Side-chain requirements of a nanobody against a Fructilactobacillus florum DUF2129 protein

A binder at this site must cover the hydrophobic and aromatic side chains of a β-sheet while also satisfying nearby charges and backbone hydrogen-bonding groups. The target was the DUF2129 domain-containing protein of Fructilactobacillus florum, possibly a single domain of it, and the binder was a 115-residue nanobody. All structures and effects on binding were computed predictions, and none was measured.

Target sequence: MSEIPARTELIIGFLNQRSLRQLAKFGDMRYASLKMHYAIMYVNQADEQQQIEKIKQLRGIKSVAVAPTATLAADFAELNQQLSEDSQLS

Starting nanobody: QVQLQESGGGLVQAGGSLRLSCAVSGIDFRYAGLYWYRQAPGKQRELVAIILPFNPTKYADSAKGRFTISRDNTKNTVYLQMDNLKPEDTAVYYCNAERFGTDYWGQGTQVTVSS

Numbering is sequential along each chain rather than by an antibody scheme, and all substitutions were in the binder. Initially, binder Tyr31 in CDR1 hydrogen-bonded to target Glu9, CDR2 lay against target Ile11, Met36, Tyr38 and Ile40, and binder Phe100 in CDR3 covered target Met29 to Ala32. Each design was made from, and compared with, the running best.

Design 1. Leu52Asp + Glu98Gly + Phe100Leu lowered predicted affinity. The binder adopted a different pose, in which Asp52 lay near target Met29 and the like-charged Asp28, while Gly98 lacked the glutamate's hydrogen bond to target Tyr31. Leu100 moved to a patch around target Ile11 and Phe76, giving up the backbone hydrogen bond with target Ala32. The starting nanobody remained the running best.

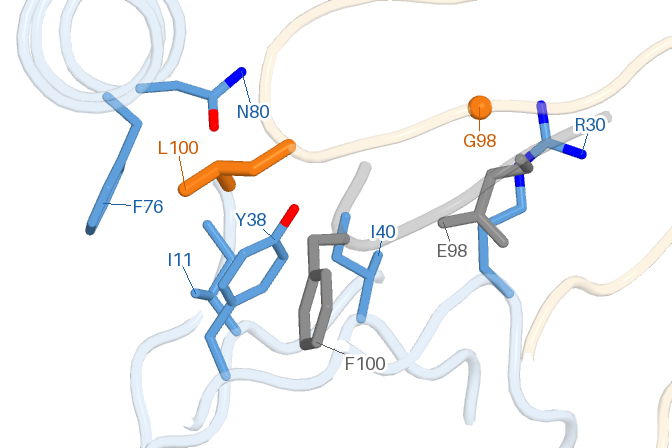
Phe100Leu and Glu98Gly near target Ile11, Arg30, Tyr38 and Phe76, with the old binder laid onto the new pose (old side chains gray, new ones orange, target residues blue). The close-ups each come from a single predicted structure, whose polar contacts are dashed; some don't hold up in repeat predictions, and the text doesn't count them.

Design 2. Ala32Ile + Glu98Tyr + Phe100Trp was predicted to be severely damaging. No reliable binding arrangement emerged. All three substitutions enlarged side chains near target Tyr31, so crowding was a plausible cause.

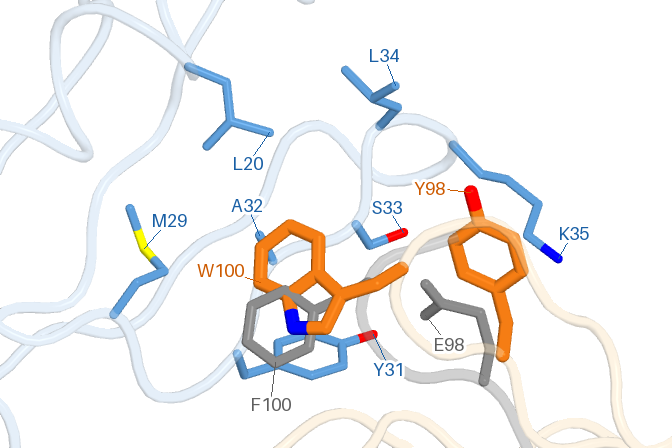
Phe100Trp and Glu98Tyr laid onto the earlier pose, near target Met29, Tyr31 and Ser33.

Design 3. For Leu52Ala + Tyr59Ser, both in CDR2, the predicted effect was positive. The pose shifted: binder position 52 exchanged target Met36 and Tyr38 for Leu72, and Ser59 grazed target Phe76. Binder Pro53 lost its backbone hydrogen bond to target Tyr38, but binder Tyr31 and Gly33 each gained one. The smaller alanine may have let CDR1 settle closer, although its effect was not isolated. This became the running best.

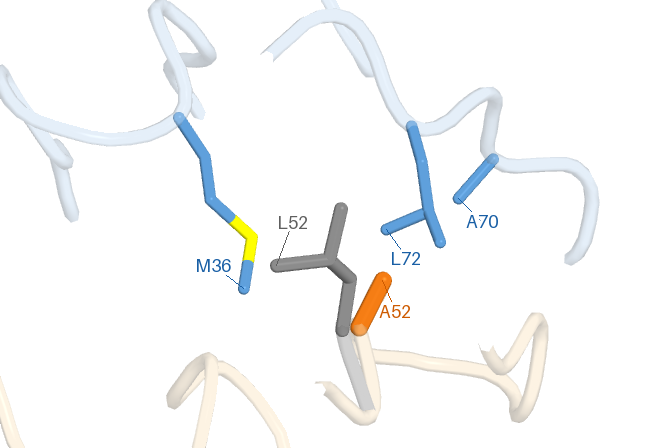
Leu52Ala near target Met36, Ala70 and Leu72, with the old binder laid onto the new pose.

Design 4. Pro53Leu + Pro56Ile was predicted to be tolerated, with no clear gain. Leu53 extended the proline's contact with target Tyr38 to Ile11 and Ile40, and Ile56 reached target Phe76, while binder Phe54 lost target Ala67. The added hydrophobic contact brought no evident benefit, and design 3 was retained.

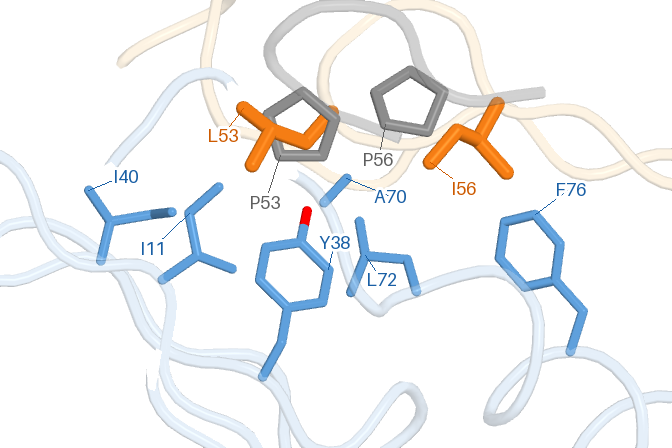
Pro53Leu and Pro56Ile near target Ile11, Tyr38, Ile40 and Phe76.

Design 5. With Gly33Lys + Pro56Met, predicted affinity fell sharply. The complex could not be modelled with confidence. Binder Gly33 had hydrogen-bonded through its backbone to target Tyr38, a close approach that probably left little room for lysine. Position 56 had been peripheral and had already accepted isoleucine.

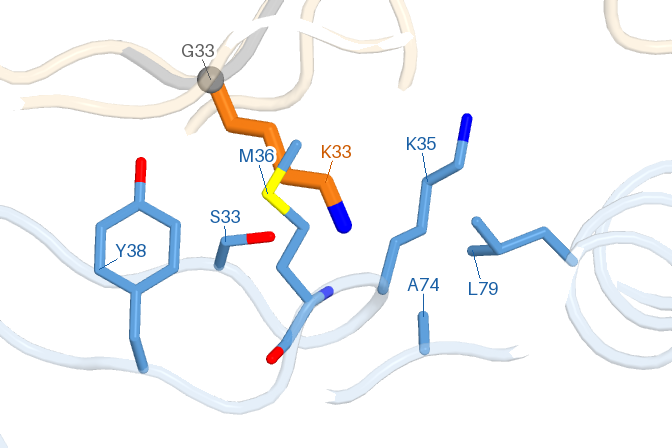
Gly33Lys laid onto the earlier pose, near target Lys35, Met36 and Tyr38.

Design 6. Thr57Asp + Gly101Lys had a strongly negative predicted effect. No dependable pose was found, although binder Thr57 had made no stable contact and Gly101 had only brushed target Leu34. The contacts did not explain the result, but CDR3 may have needed the backbone freedom of glycine.

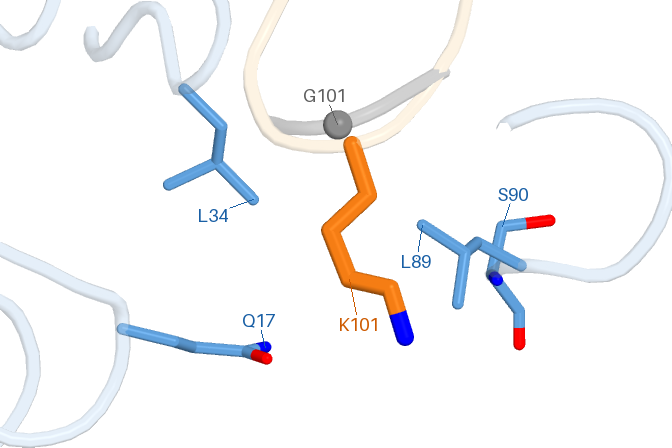
Gly101Lys laid onto the earlier pose, near target Gln17 and Leu34.

Design 7. Predicted affinity was much lower for Tyr31Thr + Gly101Glu. Binder Tyr31 had hydrogen-bonded to target Glu9, Tyr42 and Tyr38 and lain against Arg30, Tyr31 and Ile40. In the shifted pose, the short threonine made only glancing contact, and binder Gly33 lost its bond to target Tyr38. A new salt bridge from Glu101 to target Arg21 was apparently insufficient compensation.

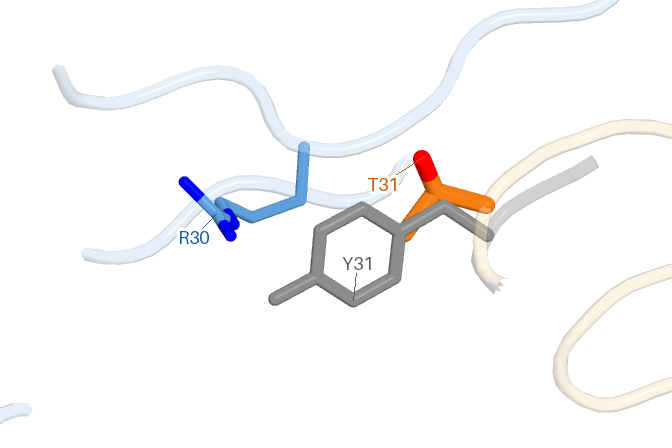
Tyr31Thr beside target Arg30, with the old binder laid onto the new pose.

Design 8. Pro53Leu + Pro56Ile + Glu98Asp left predicted affinity essentially unchanged. Despite a shift in pose, Asp98 preserved the glutamate's hydrogen bonds to target Tyr31, Ser33 and the Leu34 backbone, and added one to the Lys35 backbone. Because only this substitution distinguished it from design 4, the shorter carboxylate appeared to be an adequate replacement. Design 3 remained the running best.

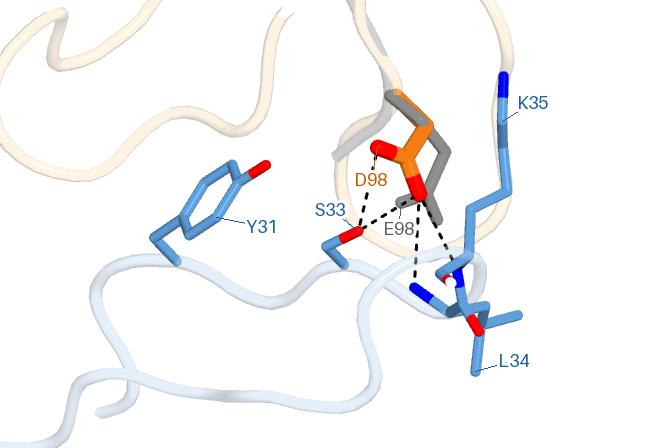
Glu98Asp near target Tyr31, Ser33, Leu34 and Lys35, with the old binder laid onto the new pose.

Design 9. Arg30Leu + Tyr31Arg + Phe100Tyr was predicted to be highly damaging. No credible complex was obtained. Arginine at binder position 31 could in principle pair with target Glu9, but it lacked the ring that had covered target Ile40. The hydroxyl added at position 100 may also have suited the surface around target Met29 poorly.

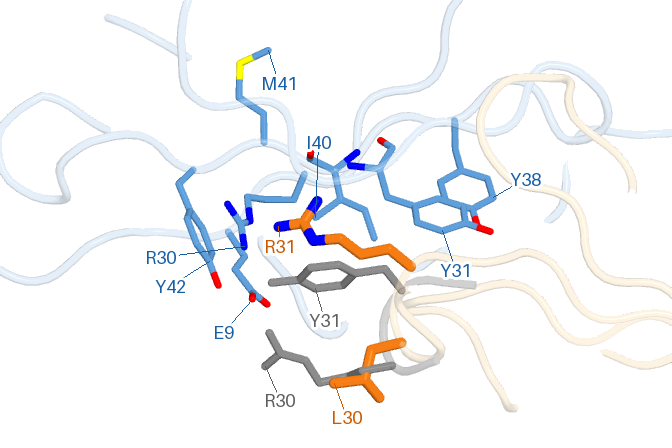
Tyr31Arg and Arg30Leu laid onto the earlier pose, near target Glu9, Arg30, Ile40 and Tyr42.

Design 10. Tyr31Ile + Glu98Pro caused a large fall in predicted affinity. The pose was left uncertain. Isoleucine had no hydroxyl for target Glu9 and Tyr42, and proline had neither a backbone NH nor a carboxylate for the region from target Tyr31 to Leu34. Either loss could have been responsible.

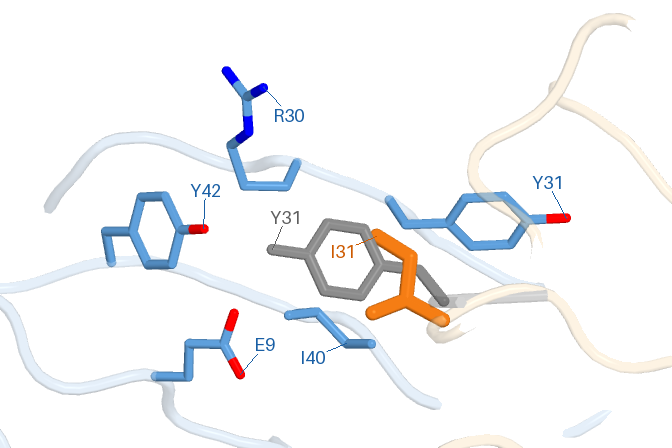
Tyr31Ile laid onto the earlier pose, near target Glu9, Ile40 and Tyr42.

Design 11. The predicted effect of Lys58Val + Glu98Gln + Gly101Leu was strongly negative. No trustworthy pose resulted. Glutamine kept the size of binder Glu98 but removed its charge beside target Lys35, which may have weakened the hydrogen bonds there. The replacement of Gly101, and of Lys58 against target Phe76, could also have contributed.

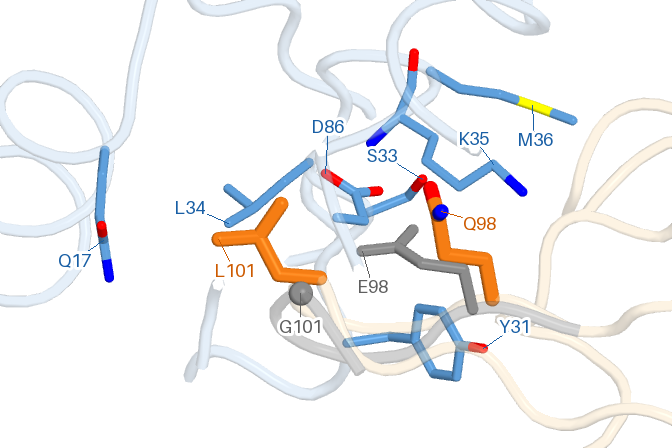
Glu98Gln and Gly101Leu laid onto the earlier pose, near target Ser33, Leu34 and Lys35.

Design 12. Tyr35Phe + Phe100Leu gave much lower predicted affinity. Binder Phe35 kept contact with target Met36 but lost Lys35. Leu100 made no stable contact, forfeiting both the packing on target Met29, Tyr31 and Ala32 and the backbone bond with Ala32. This suggested that hydrophobicity alone could not replace the flat ring.

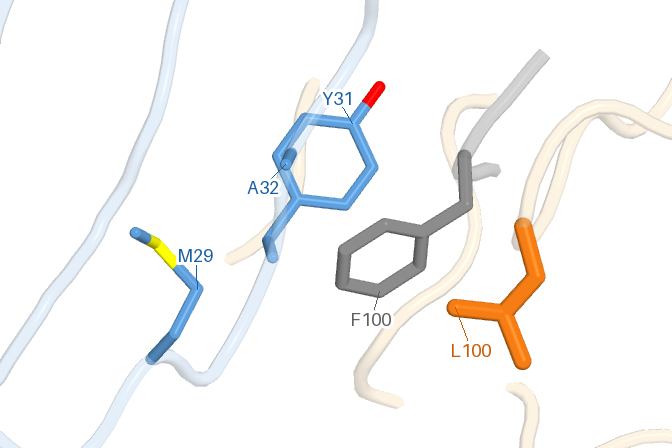
Phe100Leu near target Met29, Tyr31 and Ala32.

Design 13. Tyr35Trp + Ile51Val + Ser59Tyr raised predicted affinity. The pose shifted, and binder Trp35 lay against target Lys35 and Met36, as the tyrosine had. Neither Val51 nor the restored Tyr59 made stable contact. The broader indole may have covered the lysine and methionine chains better, but the contacts did not establish the cause. This became the running best.

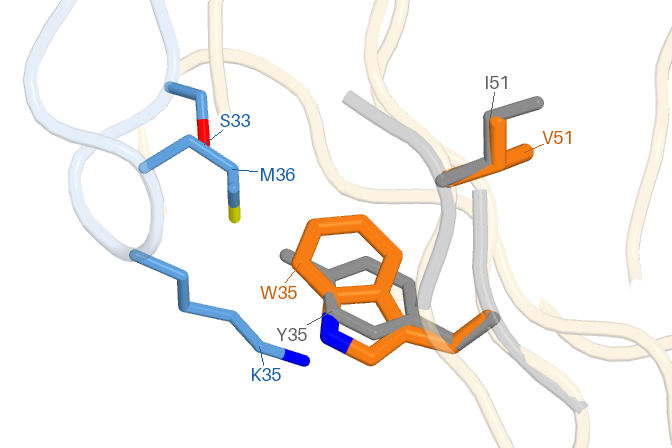
Tyr35Trp and Ile51Val near target Ser33, Lys35 and Met36, with the old binder laid onto the new pose.

Design 14. Predicted affinity dropped steeply with Arg99Lys + Phe100Val. Val100 retained the backbone hydrogen bond with target Ala32 but lost the packing on target Met29 to Ala32, and Lys99 only skimmed target Tyr31, against which the arginine had rested. The backbone bond apparently could not suffice without side-chain coverage.

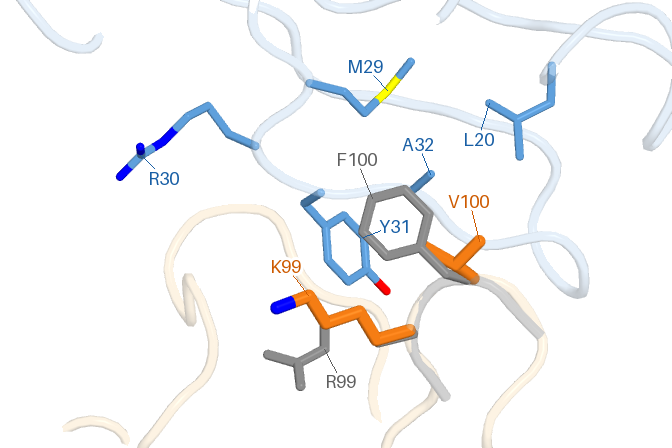
Phe100Val and Arg99Lys near target Met29, Arg30, Tyr31 and Ala32.

Design 15. Pro56Val + Asn96Ala + Arg99Lys was predicted to be very damaging. In a shifted pose, Ala96 lacked the asparagine's hydrogen bond to target Lys35, and Val56 gained only a marginal contact with target Leu72. Lys99 again made little contact with target Tyr31, suggesting that arginine's flat guanidinium suited that ring better.

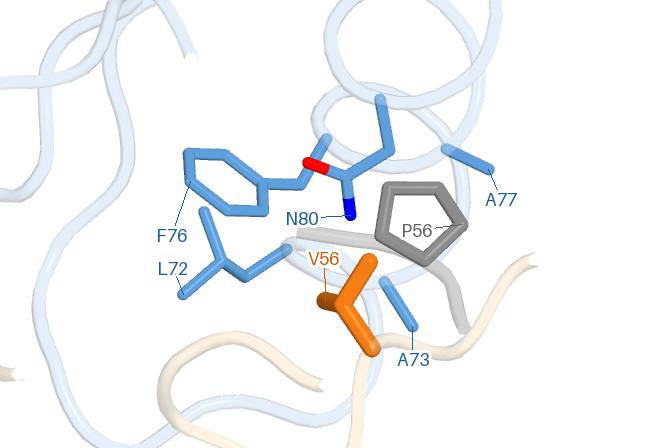
Pro56Val near target Leu72, Ala73 and Phe76, with the old binder laid onto the new pose.

Design 16. For Asn55Thr + Gly101Asp, predicted affinity was far lower. The pose shifted, with Thr55 gaining contact with target Met36 and Tyr38 and Asp101 making no stable contact. These changes did not account for the decline, which was again consistent with a conformational role for binder Gly101.

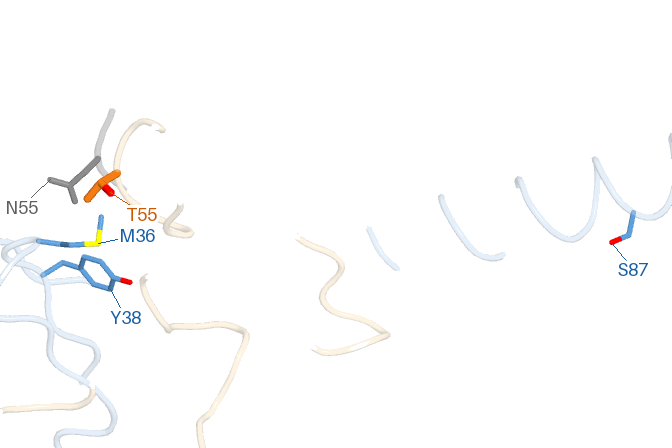
Asn55Thr near target Met36, Tyr38 and Ser87.

Design 17. Glu98Tyr + Phe100Tyr had a large negative predicted effect. No convincing pose was obtained. A bulky neutral ring had replaced the carboxylate that bonded to target Ser33 and the Leu34 and Lys35 backbone, and Tyr100 may have added an unsatisfied hydroxyl near target Met29.

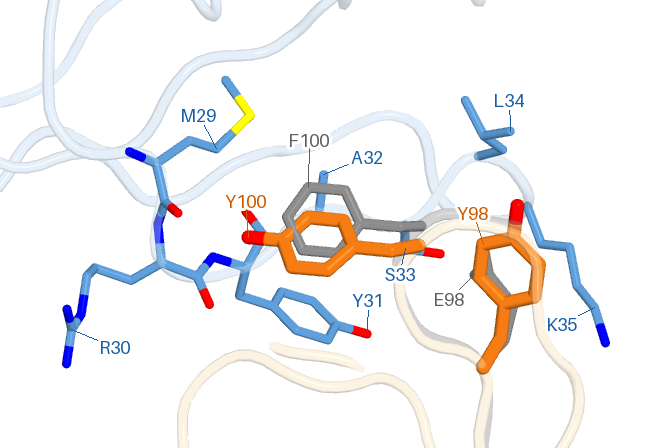
Phe100Tyr and Glu98Tyr laid onto the earlier pose, near target Met29, Tyr31, Ser33 and Lys35.

Design 13 was the best overall. It differed from the start by Tyr35Trp + Ile51Val + Leu52Ala, and its predicted affinity was much higher, with moderate confidence in the modelled interface.

Final nanobody: QVQLQESGGGLVQAGGSLRLSCAVSGIDFRYAGLWWYRQAPGKQRELVAIVAPFNPTKYADSAKGRFTISRDNTKNTVYLQMDNLKPEDTAVYYCNAERFGTDYWGQGTQVTVSS

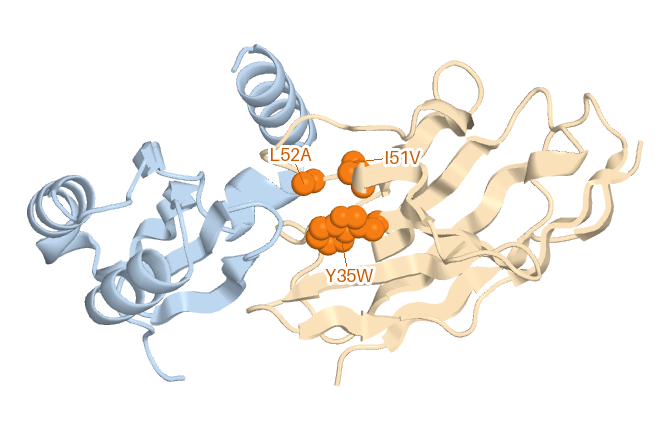
The final complex, with the target pale blue, the binder pale orange and side chains that differ from the start as orange spheres.

The predictions favored three aromatic anchors on the binder: Tyr31, with its ring on target Ile40 and a hydrogen bond to target Glu9; Trp35 against target Lys35 and Met36; and Phe100 across target Met29 to Ala32. They also favored a carboxylate, glutamate or aspartate, at binder position 98 for the target segment from Ser33 to Lys35. Binder Arg99 rested on target Tyr31, Asn96 and Asp103 engaged target Lys35, and Phe54 covered target Ile11, Tyr38 and Ile40.

Small residues were favored at binder positions 33, 52 and 101, whereas extra hydrophobic bulk at 53 and 56 brought no predicted gain. The predictions argued against replacing binder Tyr31, Arg99, Phe100 or the two glycines, and against removing the charge at position 98. Because every design combined substitutions, these preferences for individual positions remained inferences.